The target is phytoene synthase from Pelagibacter sp., an enzyme of carotenoid synthesis. The site is a mostly helical surface where hydrophobic side chains lie among polar and charged ones, and the binder is a three-helix miniprotein of 74 residues.

Target sequence: MAKILKVKEKYSLIGAINLGVAMQLTNIARDVIEDKKNKRFYINHDFNSIKKNIQMADKFYLYSLYSIRNIPIGFRFSILVARRIYRQIGYEILKEKNIHNYNKAGKIYVSKIKKCFQTFFSLIDFVQILCTKTKRQKNSNLYSIIKKKINLYERI

Starting binder: HIDIIKIILNSKNPQVNMFAKMLIRLIKLTDELEEIEESSKKGGKKKKKKKIKKKLRKLPFKFHYFVFYLLNNV

Predicted starting complex, target first:
């Protein structure tokens, strides 16, 4: 087990945790019915709770982008692709509009065509990160959440 | 509504969990290399730098695999 350095000293670690949290929040929003079958109750089975969970995930996806600049260039594209494909699941869920449609939809996936588009947009993100001025990620309201997230990933 | 701690404690997707761990590992190795390079104008830590770079060379395959996982499963 590796010890994790203090998050406020390494903005890159904050970004990595943000992305992991965002992806897990996306899974929770997508899998309410499956989780209920397996006696897992992360959020209420209503569309407002699902929507709030996706909106929270989007904040974590946004903050993760700033930290990718600090990652060696050879890794950036793969991480950006993963970020965009996973984020797209939340958008697909929001298209259901209500809990009735959500329940009837079955498991929500991202189509191959949309995966292609998101991969292309990840290339744009990649170039954009190369050209953009470095911005420091500020310590924010999410810092306490991120500290707890780091500890939990170490224990899993 | 569920606390963020509970979300993390009950990891839902082992592939996402593994990805997060790989990303943390990548960042720690990168930071260690950066620290060496910041002190490195005089040299003297070349062996330690080489060891870190060797560890970094193994990671790209793991990230590539995760992207293939997403393309086929998400």
């Amino acid at each position: 087990m590796a010890k994790i350095l203090k998050v406020k000293e390494k903005y890159s670690l904050i970004g990595a945790i943000n992305l992991g949290v965002a992806m897990q929040l996306t899974n929770i929003a997508r899998d309410v019915i499956e989780d209920k079958k397996n006696k897992r109750f992360y959020i209420n089975h209503d569309f407002n709770s699902i929507k709030k969970n996706i909106q929270m995930a989007d904040k974590f996806y946004l903050y993760s982008l700033y930290s990718i600049r600090n990652i060696p260039i050879g890794f950036r594209f793969s991480i950006l692709v993963a970020r965009r494909i996973y984020r797209q699941i939340g958008y697909e869920i929001l298209k259901e509009k209500n809990i009735h449609n959500y329940n009837k939809a079955g498991k929500i996936y991202v189509s191959k065509i949309k995966k292609c588009f998101q991969t292309f947009f990840s290339l744009i993100d990649f170039v954009q990160i190369l050209c953009t001025k470095t911005k420091r990620q500020k310590n924010s309201n999410l810092y306490s959440i991120i500290k707890k997230k780091i500890n939990l990933y170490e224990r899993i | 509504h569920i606390d963020i701690i509970k979300i993390i404690l009950n990891s839902k997707n082992p592939q996402v969990n593994m990805f997060a761990k790989m990303l943390i590992r990548l960042i720690k190795l990168t930071d260690e290399l950066e620290e060496i390079e910041e002190s490195s104008k005089k040299g003297g830590k070349k062996k330690k730098k080489k060891k870190i770079k060797k560890k970094l060379r193994k990671l790209p395959f793991k990230f590539h695999y995760f992207v293939f996982y997403l393309l086929n499963n998400v």

Every structure and binding outcome here is computed, and none has been measured. Each candidate is made from the running best, initially the starting binder, and compared with it.

What happens with I27W and K28Y in the binder's second helix? I27 rests on target S12 and L13, and K28 forms a salt bridge with target E154. Predicted affinity is lower. W27 spreads toward target A16 and I71, Y28 lies on target Y143 and L152, and the pose shifts, loosening contacts with target P72 and A82. The two rings may be too bulky for the original fit.

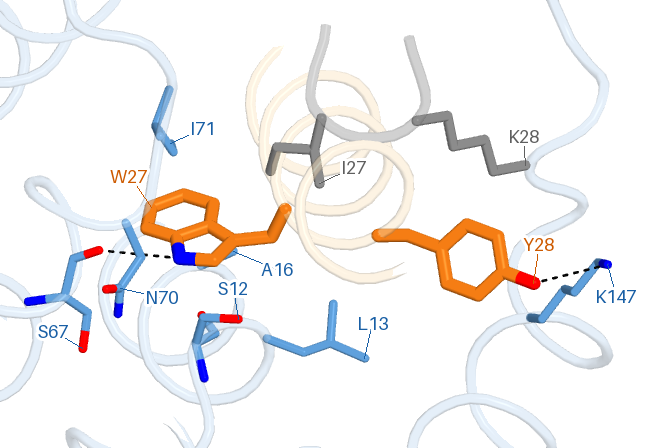
I27W and K28Y near target S12, L13, A16 and I71, with old side chains gray, new ones orange and target residues blue. Each close-up shows one of several predicted models, with close polar atoms joined by dashes; the text goes by what most predictions agree on, which may be fewer bonds.

And if the substitutions are L9M and I27Q? Binder L9 only grazes target L152, while I27 sits on target S12 and L13. Computed binding is essentially unchanged. M9 finds no steady partner and Q27 keeps only S12, so position 27 seems to tolerate a polar residue of moderate size.

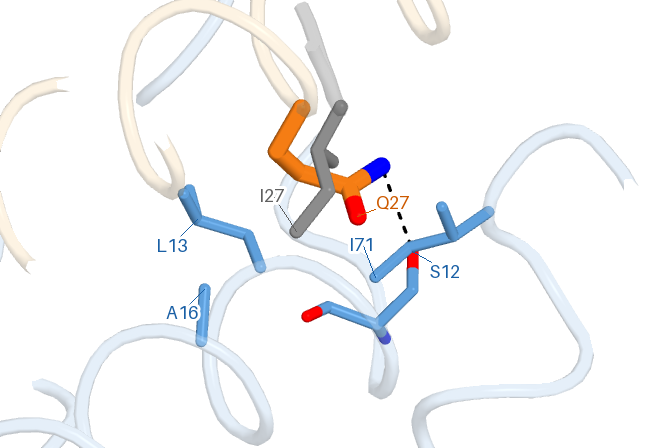
I27Q beside target S12, L13, A16 and I71.

How does the binder take I4L with K12Y? Its I4 brushes target V21. Its loop residue K12 lies against target N27, I28 and Y42 and forms salt bridges with D31 and D35, close to the like charge of R40. The pair is predicted to impair binding. L4 remains marginal, and Y12 trades the salt bridges for a hydrogen bond to target D31 and packing nearby. The pose shifts and contacts with target P72 and A82 are lost, perhaps to accommodate the ring.

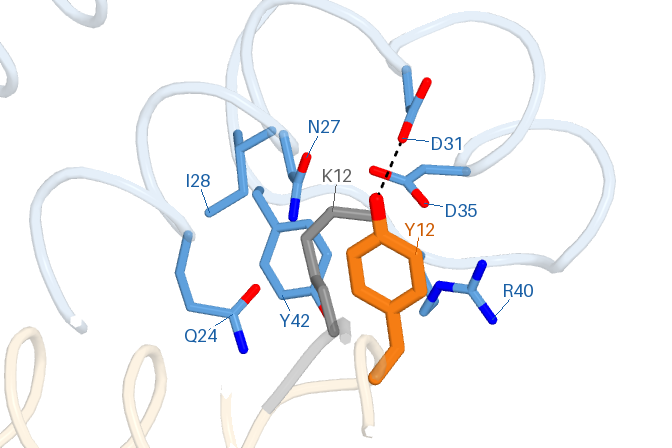
K12Y among target N27, D31, D35, R40 and Y42.

What do K28R and L71V do together? Binder K28 pairs with target E154, and L71, in the third helix, leans on target I85 and K115. Computed binding goes down. R28 pairs with target E9 instead, while V71 touches A82 and I85 but no longer packs against K115. Neighboring binder L70 loses its backbone hydrogen bond to K115. Valine may be too short here, though either substitution could be responsible.

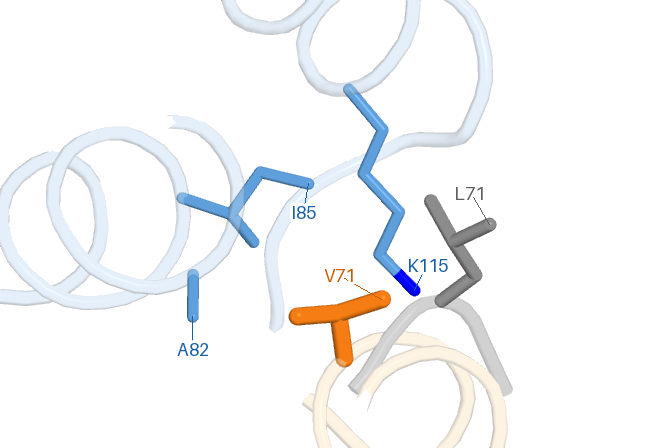
L71V with target A82, I85 and K115.

Does it matter if I24L swaps one isomer for another? Binder I24 nestles against target L13. The swap is computed to be unfavorable. L24 only skims target L13 and A16, which suggests that isoleucine's branch near the backbone fills a space that leucine leaves open.

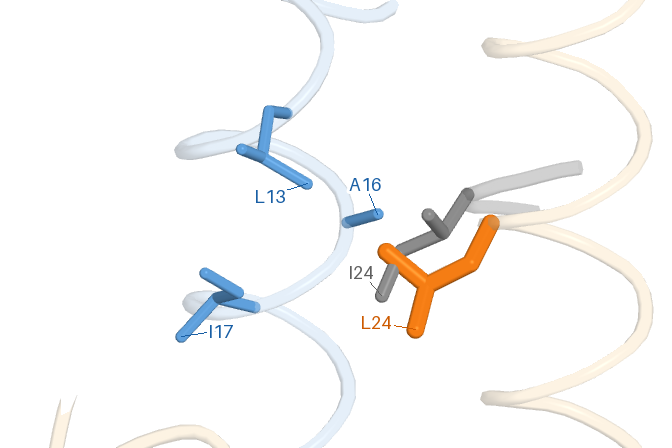
I24L facing target L13, A16 and I17.

What about I5V, in the first helix? Binder I5 touches target L152. Predicted affinity stays about level. V5 has no lasting contact with the target, so the original one probably contributes little.

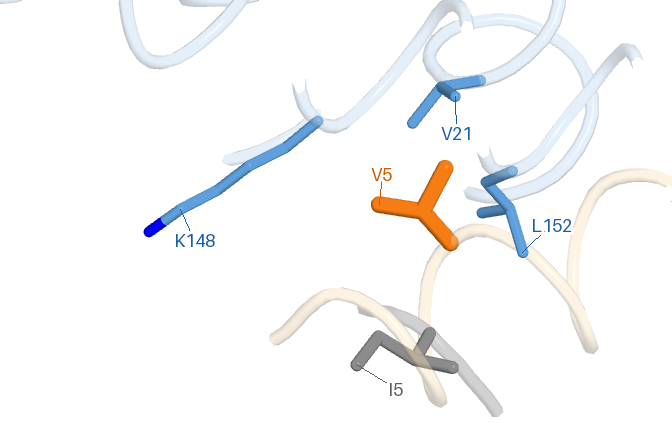
I5V near target V21, K148 and L152.

What comes of K12P with L71W? Binder K12 holds the salt bridges to target D31 and D35, and L71 meets target I85 and K115. Computed binding hardly moves. P12 touches only target R40, while W71 keeps leucine's partners and adds C116. Either the salt bridges are worth less than they appear, or the tryptophan makes up for their loss.

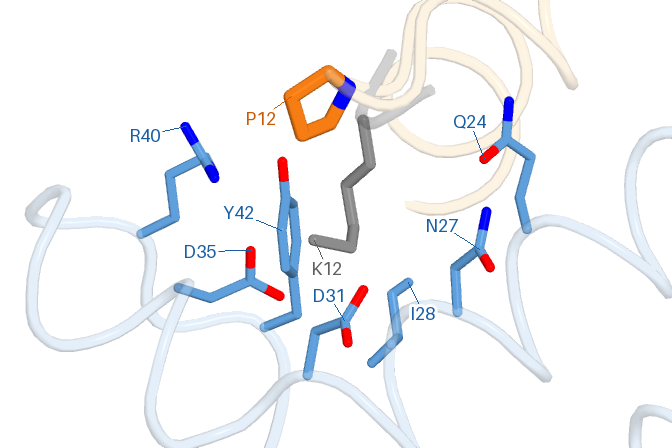
K12P beside target D31, D35, R40 and Y42.

How do I2H and I5L fare? Binder I2 lies on target I43, and I5 on target L152. The pair is predicted to leave binding much as it was. H2 makes no steady contact and L5 moves to target I17, so this end of the binder appears to have no strongly preferred partner.

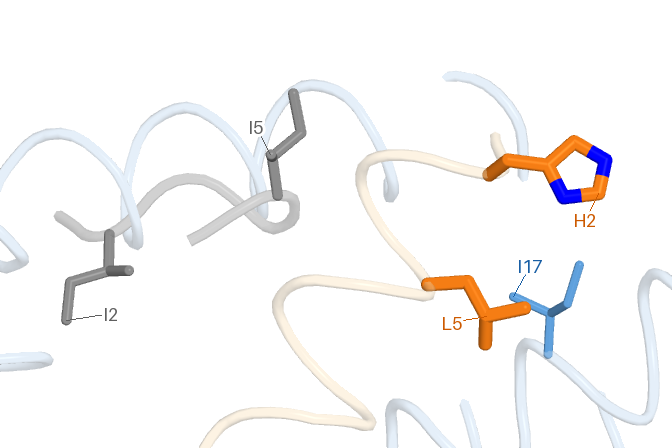
I5L and I2H with target I17, the old binder laid onto the new pose.

What does F63V do in the third helix? Binder F63 lies across target F75 and I79. Predicted affinity is lower. V63 touches F75 and S78 but no longer reaches I79, so this hydrophobic patch probably needs a longer side chain.

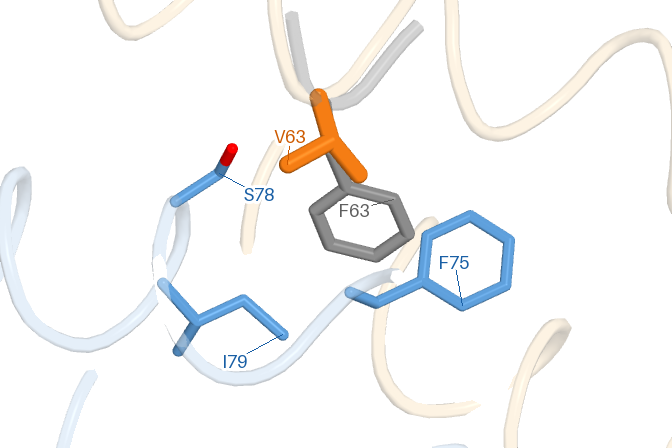
F63V against target F75, S78 and I79.

And P60R with H64P, in the same helix? Binder P60 sits on target F75, and H64 has no regular partner. Computed binding goes up, and this candidate becomes the running best. R60 stays on F75, and P64 lightly touches target S78. Elsewhere, binder N17 gains a hydrogen bond to target Q24, L23 reaches target L19, and V67 reaches target V81. Relocating the proline may reseat the helix, but the two substitutions cannot be credited separately.

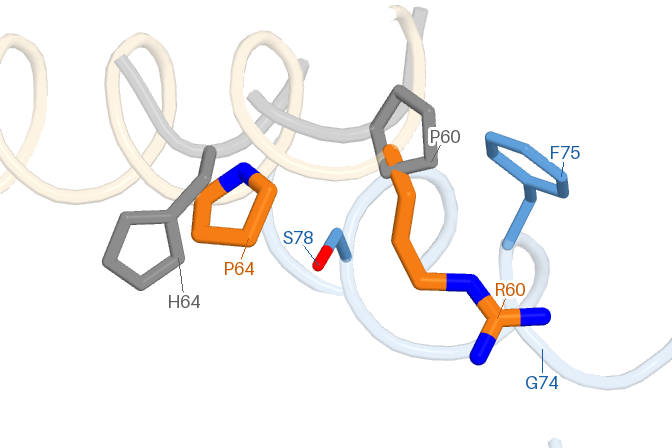
P60R and H64P near target G74, F75 and S78.

With both carried forward, what is the effect of K28S and E34D? Binder K28 now just brushes target L13, and E34 just brushes target K8. Predicted affinity is about the same. Neither shorter residue holds a contact, and the pose shifts, with the first helix finding new partners. Such faint contacts seem dispensable in this design.

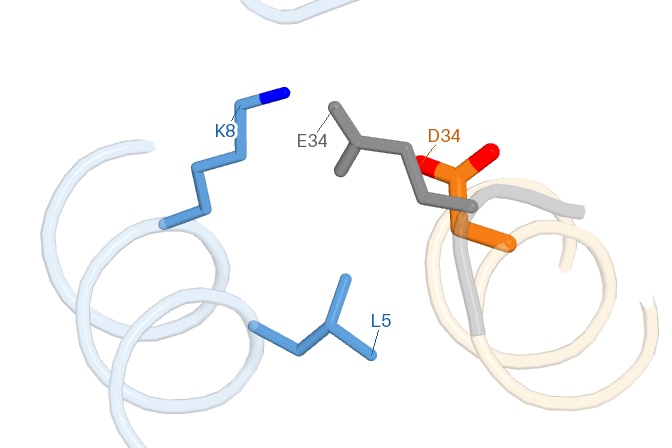
E34D near target L5 and K8.

What if the substitution is F63M? Binder F63 still spans target F75 and I79. The change is computed to be roughly neutral. M63 keeps both partners, which valine did not, suggesting that hydrophobic reach matters more here than an aromatic ring.

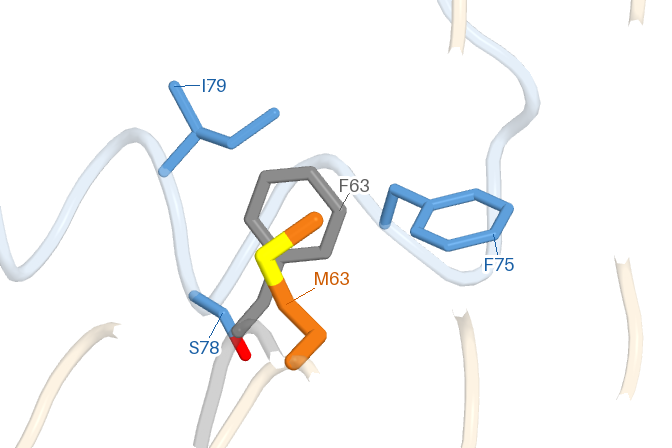
F63M against target F75, S78 and I79.

Where do I4M and V74K lead? Binder I4 has no steady contact, while V74, the terminal residue, rests on target I89 and shares a backbone hydrogen bond with V110. Computed binding goes down. M4 also stays off the target. K74 keeps valine's contacts and adds target Y86 and R30, but sets its positive charge beside that arginine. Repulsion is a plausible cause, although the lysine is not tried alone.

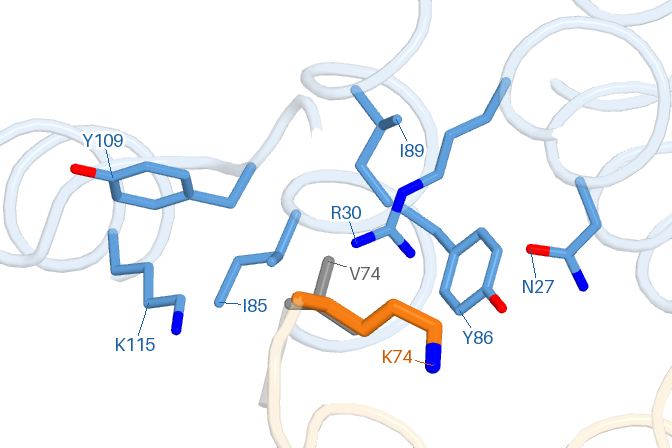
V74K among target R30, Y86, I89 and Y109.

What follows from enlarging two hydrophobic residues with V16I and L56F? Binder V16 touches target M23, Q24 and Y86, and L56 touches target F75. Predicted affinity shows no real change. I16 adds target G20 and F56 adds P72, while binder F19 loses target I79. There seems to be room for the extra bulk, but no net reward.

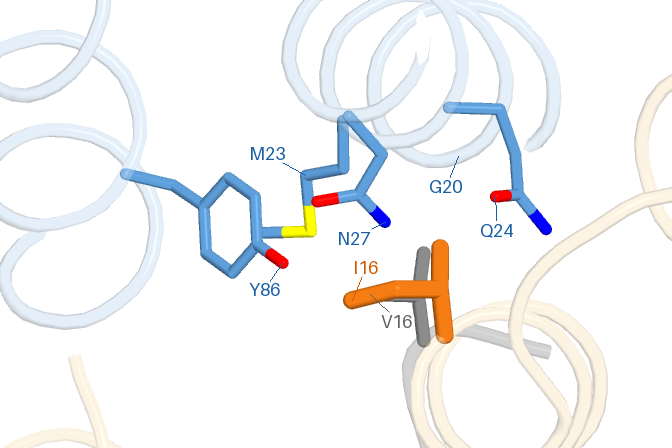
V16I with target G20, M23, Q24 and Y86.

How about I4L with L59M? Binder I4 makes no consistent contact, and L59 lies against target F75. Computed binding holds steady. L4 stays clear of the target and M59 remains on F75, as one might expect of conservative exchanges.

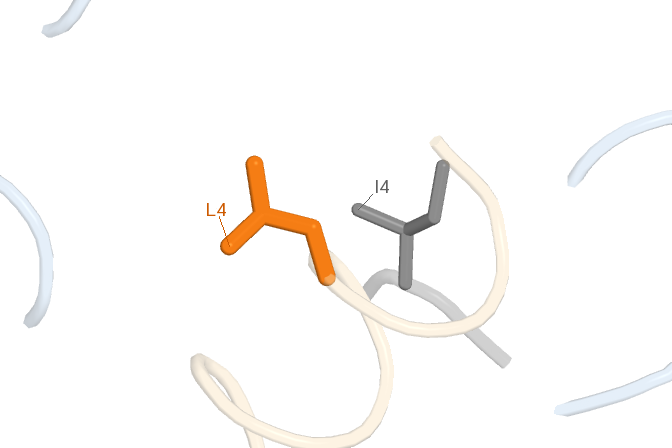
I4L, with the old binder laid onto the new pose and no target residue close enough to draw.

What does D31T do in the binder's second helix? Binder D31 lies against target E9, one negative charge beside another. The substitution is predicted to improve binding, and it joins the running best. T31 still touches E9 but carries no charge. Binder E34 now packs against target L5, and E35 forms a salt bridge with target K6. Relief of repulsion probably lets this stretch settle closer, outweighing some contacts lost elsewhere, including binder N17's hydrogen bond.

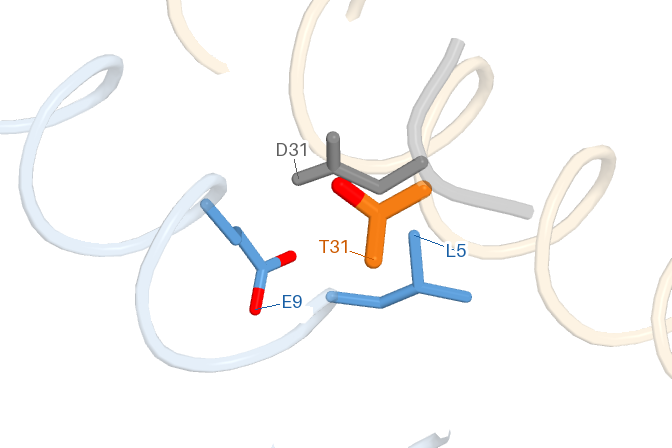
D31T beside target L5 and E9.

And what of H1F with R60S? Binder H1 has no settled partner, and R60 lies on target F75. Predicted affinity is lower. F1 reaches target L152, and S60 still touches F75. Serine may cover that ring less well than arginine, but the contacts do not clearly explain the result.

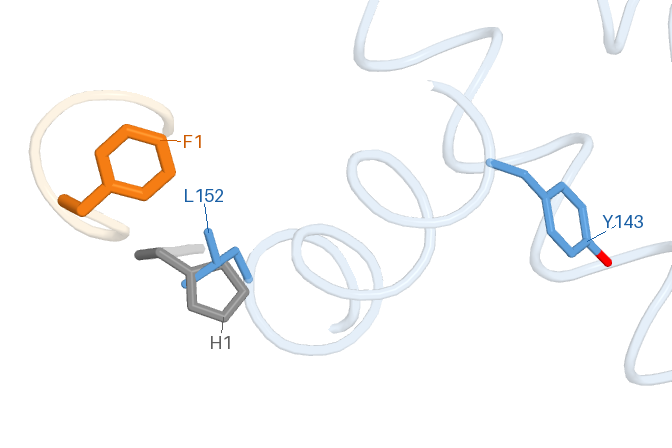
H1F near target Y143 and L152.

The best design overall therefore carries D31T, P60R and H64P. Its predicted affinity is far higher than that of the starting binder, and its interface is modelled with confidence.

Final binder: HIDIIKIILNSKNPQVNMFAKMLIRLIKLTTELEEIEESSKKGGKKKKKKKIKKKLRKLRFKFPYFVFYLLNNV

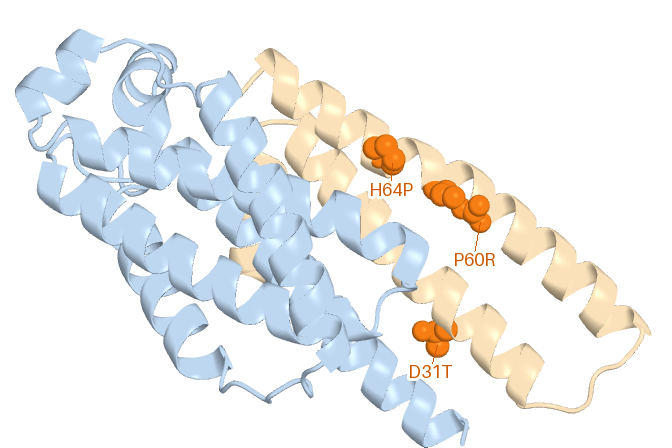
The final complex, with the target pale blue, the binder pale orange and the side chains that differ from the start as orange spheres.

What, then, does this target want from a binder? The predictions favor a broad hydrophobic face on the second and third helices. Binder V16, F19, L23 and L26 cover target A16, L19, M23, P72, F75 and I79, while F66, V67, L70 and L71 run along target S78, V81, A82, Y86 and K115. Binder position 63 needs a long hydrophobic side chain, phenylalanine or methionine, that reaches both target F75 and I79. Position 24 does better with isoleucine than leucine against target L13.

Near target E9, the predictions favor uncharged threonine at binder position 31, with E34 and E35 meeting target K8 and K6. They also favor arginine at binder position 60 together with proline at 64. Binder K12 complements target D31 and D35, though it can be replaced in at least one combination, and positions 2, 4 and 5 appear tolerant.

The substitutions to avoid most clearly are valine at binder position 63 and leucine at 24, and position 31 is better without a negative charge. On the weaker evidence of paired substitutions, the predictions also discourage aromatic rings at positions 12, 27 and 28, short side chains at 60 and 71, and a positive charge at 74 beside target R30.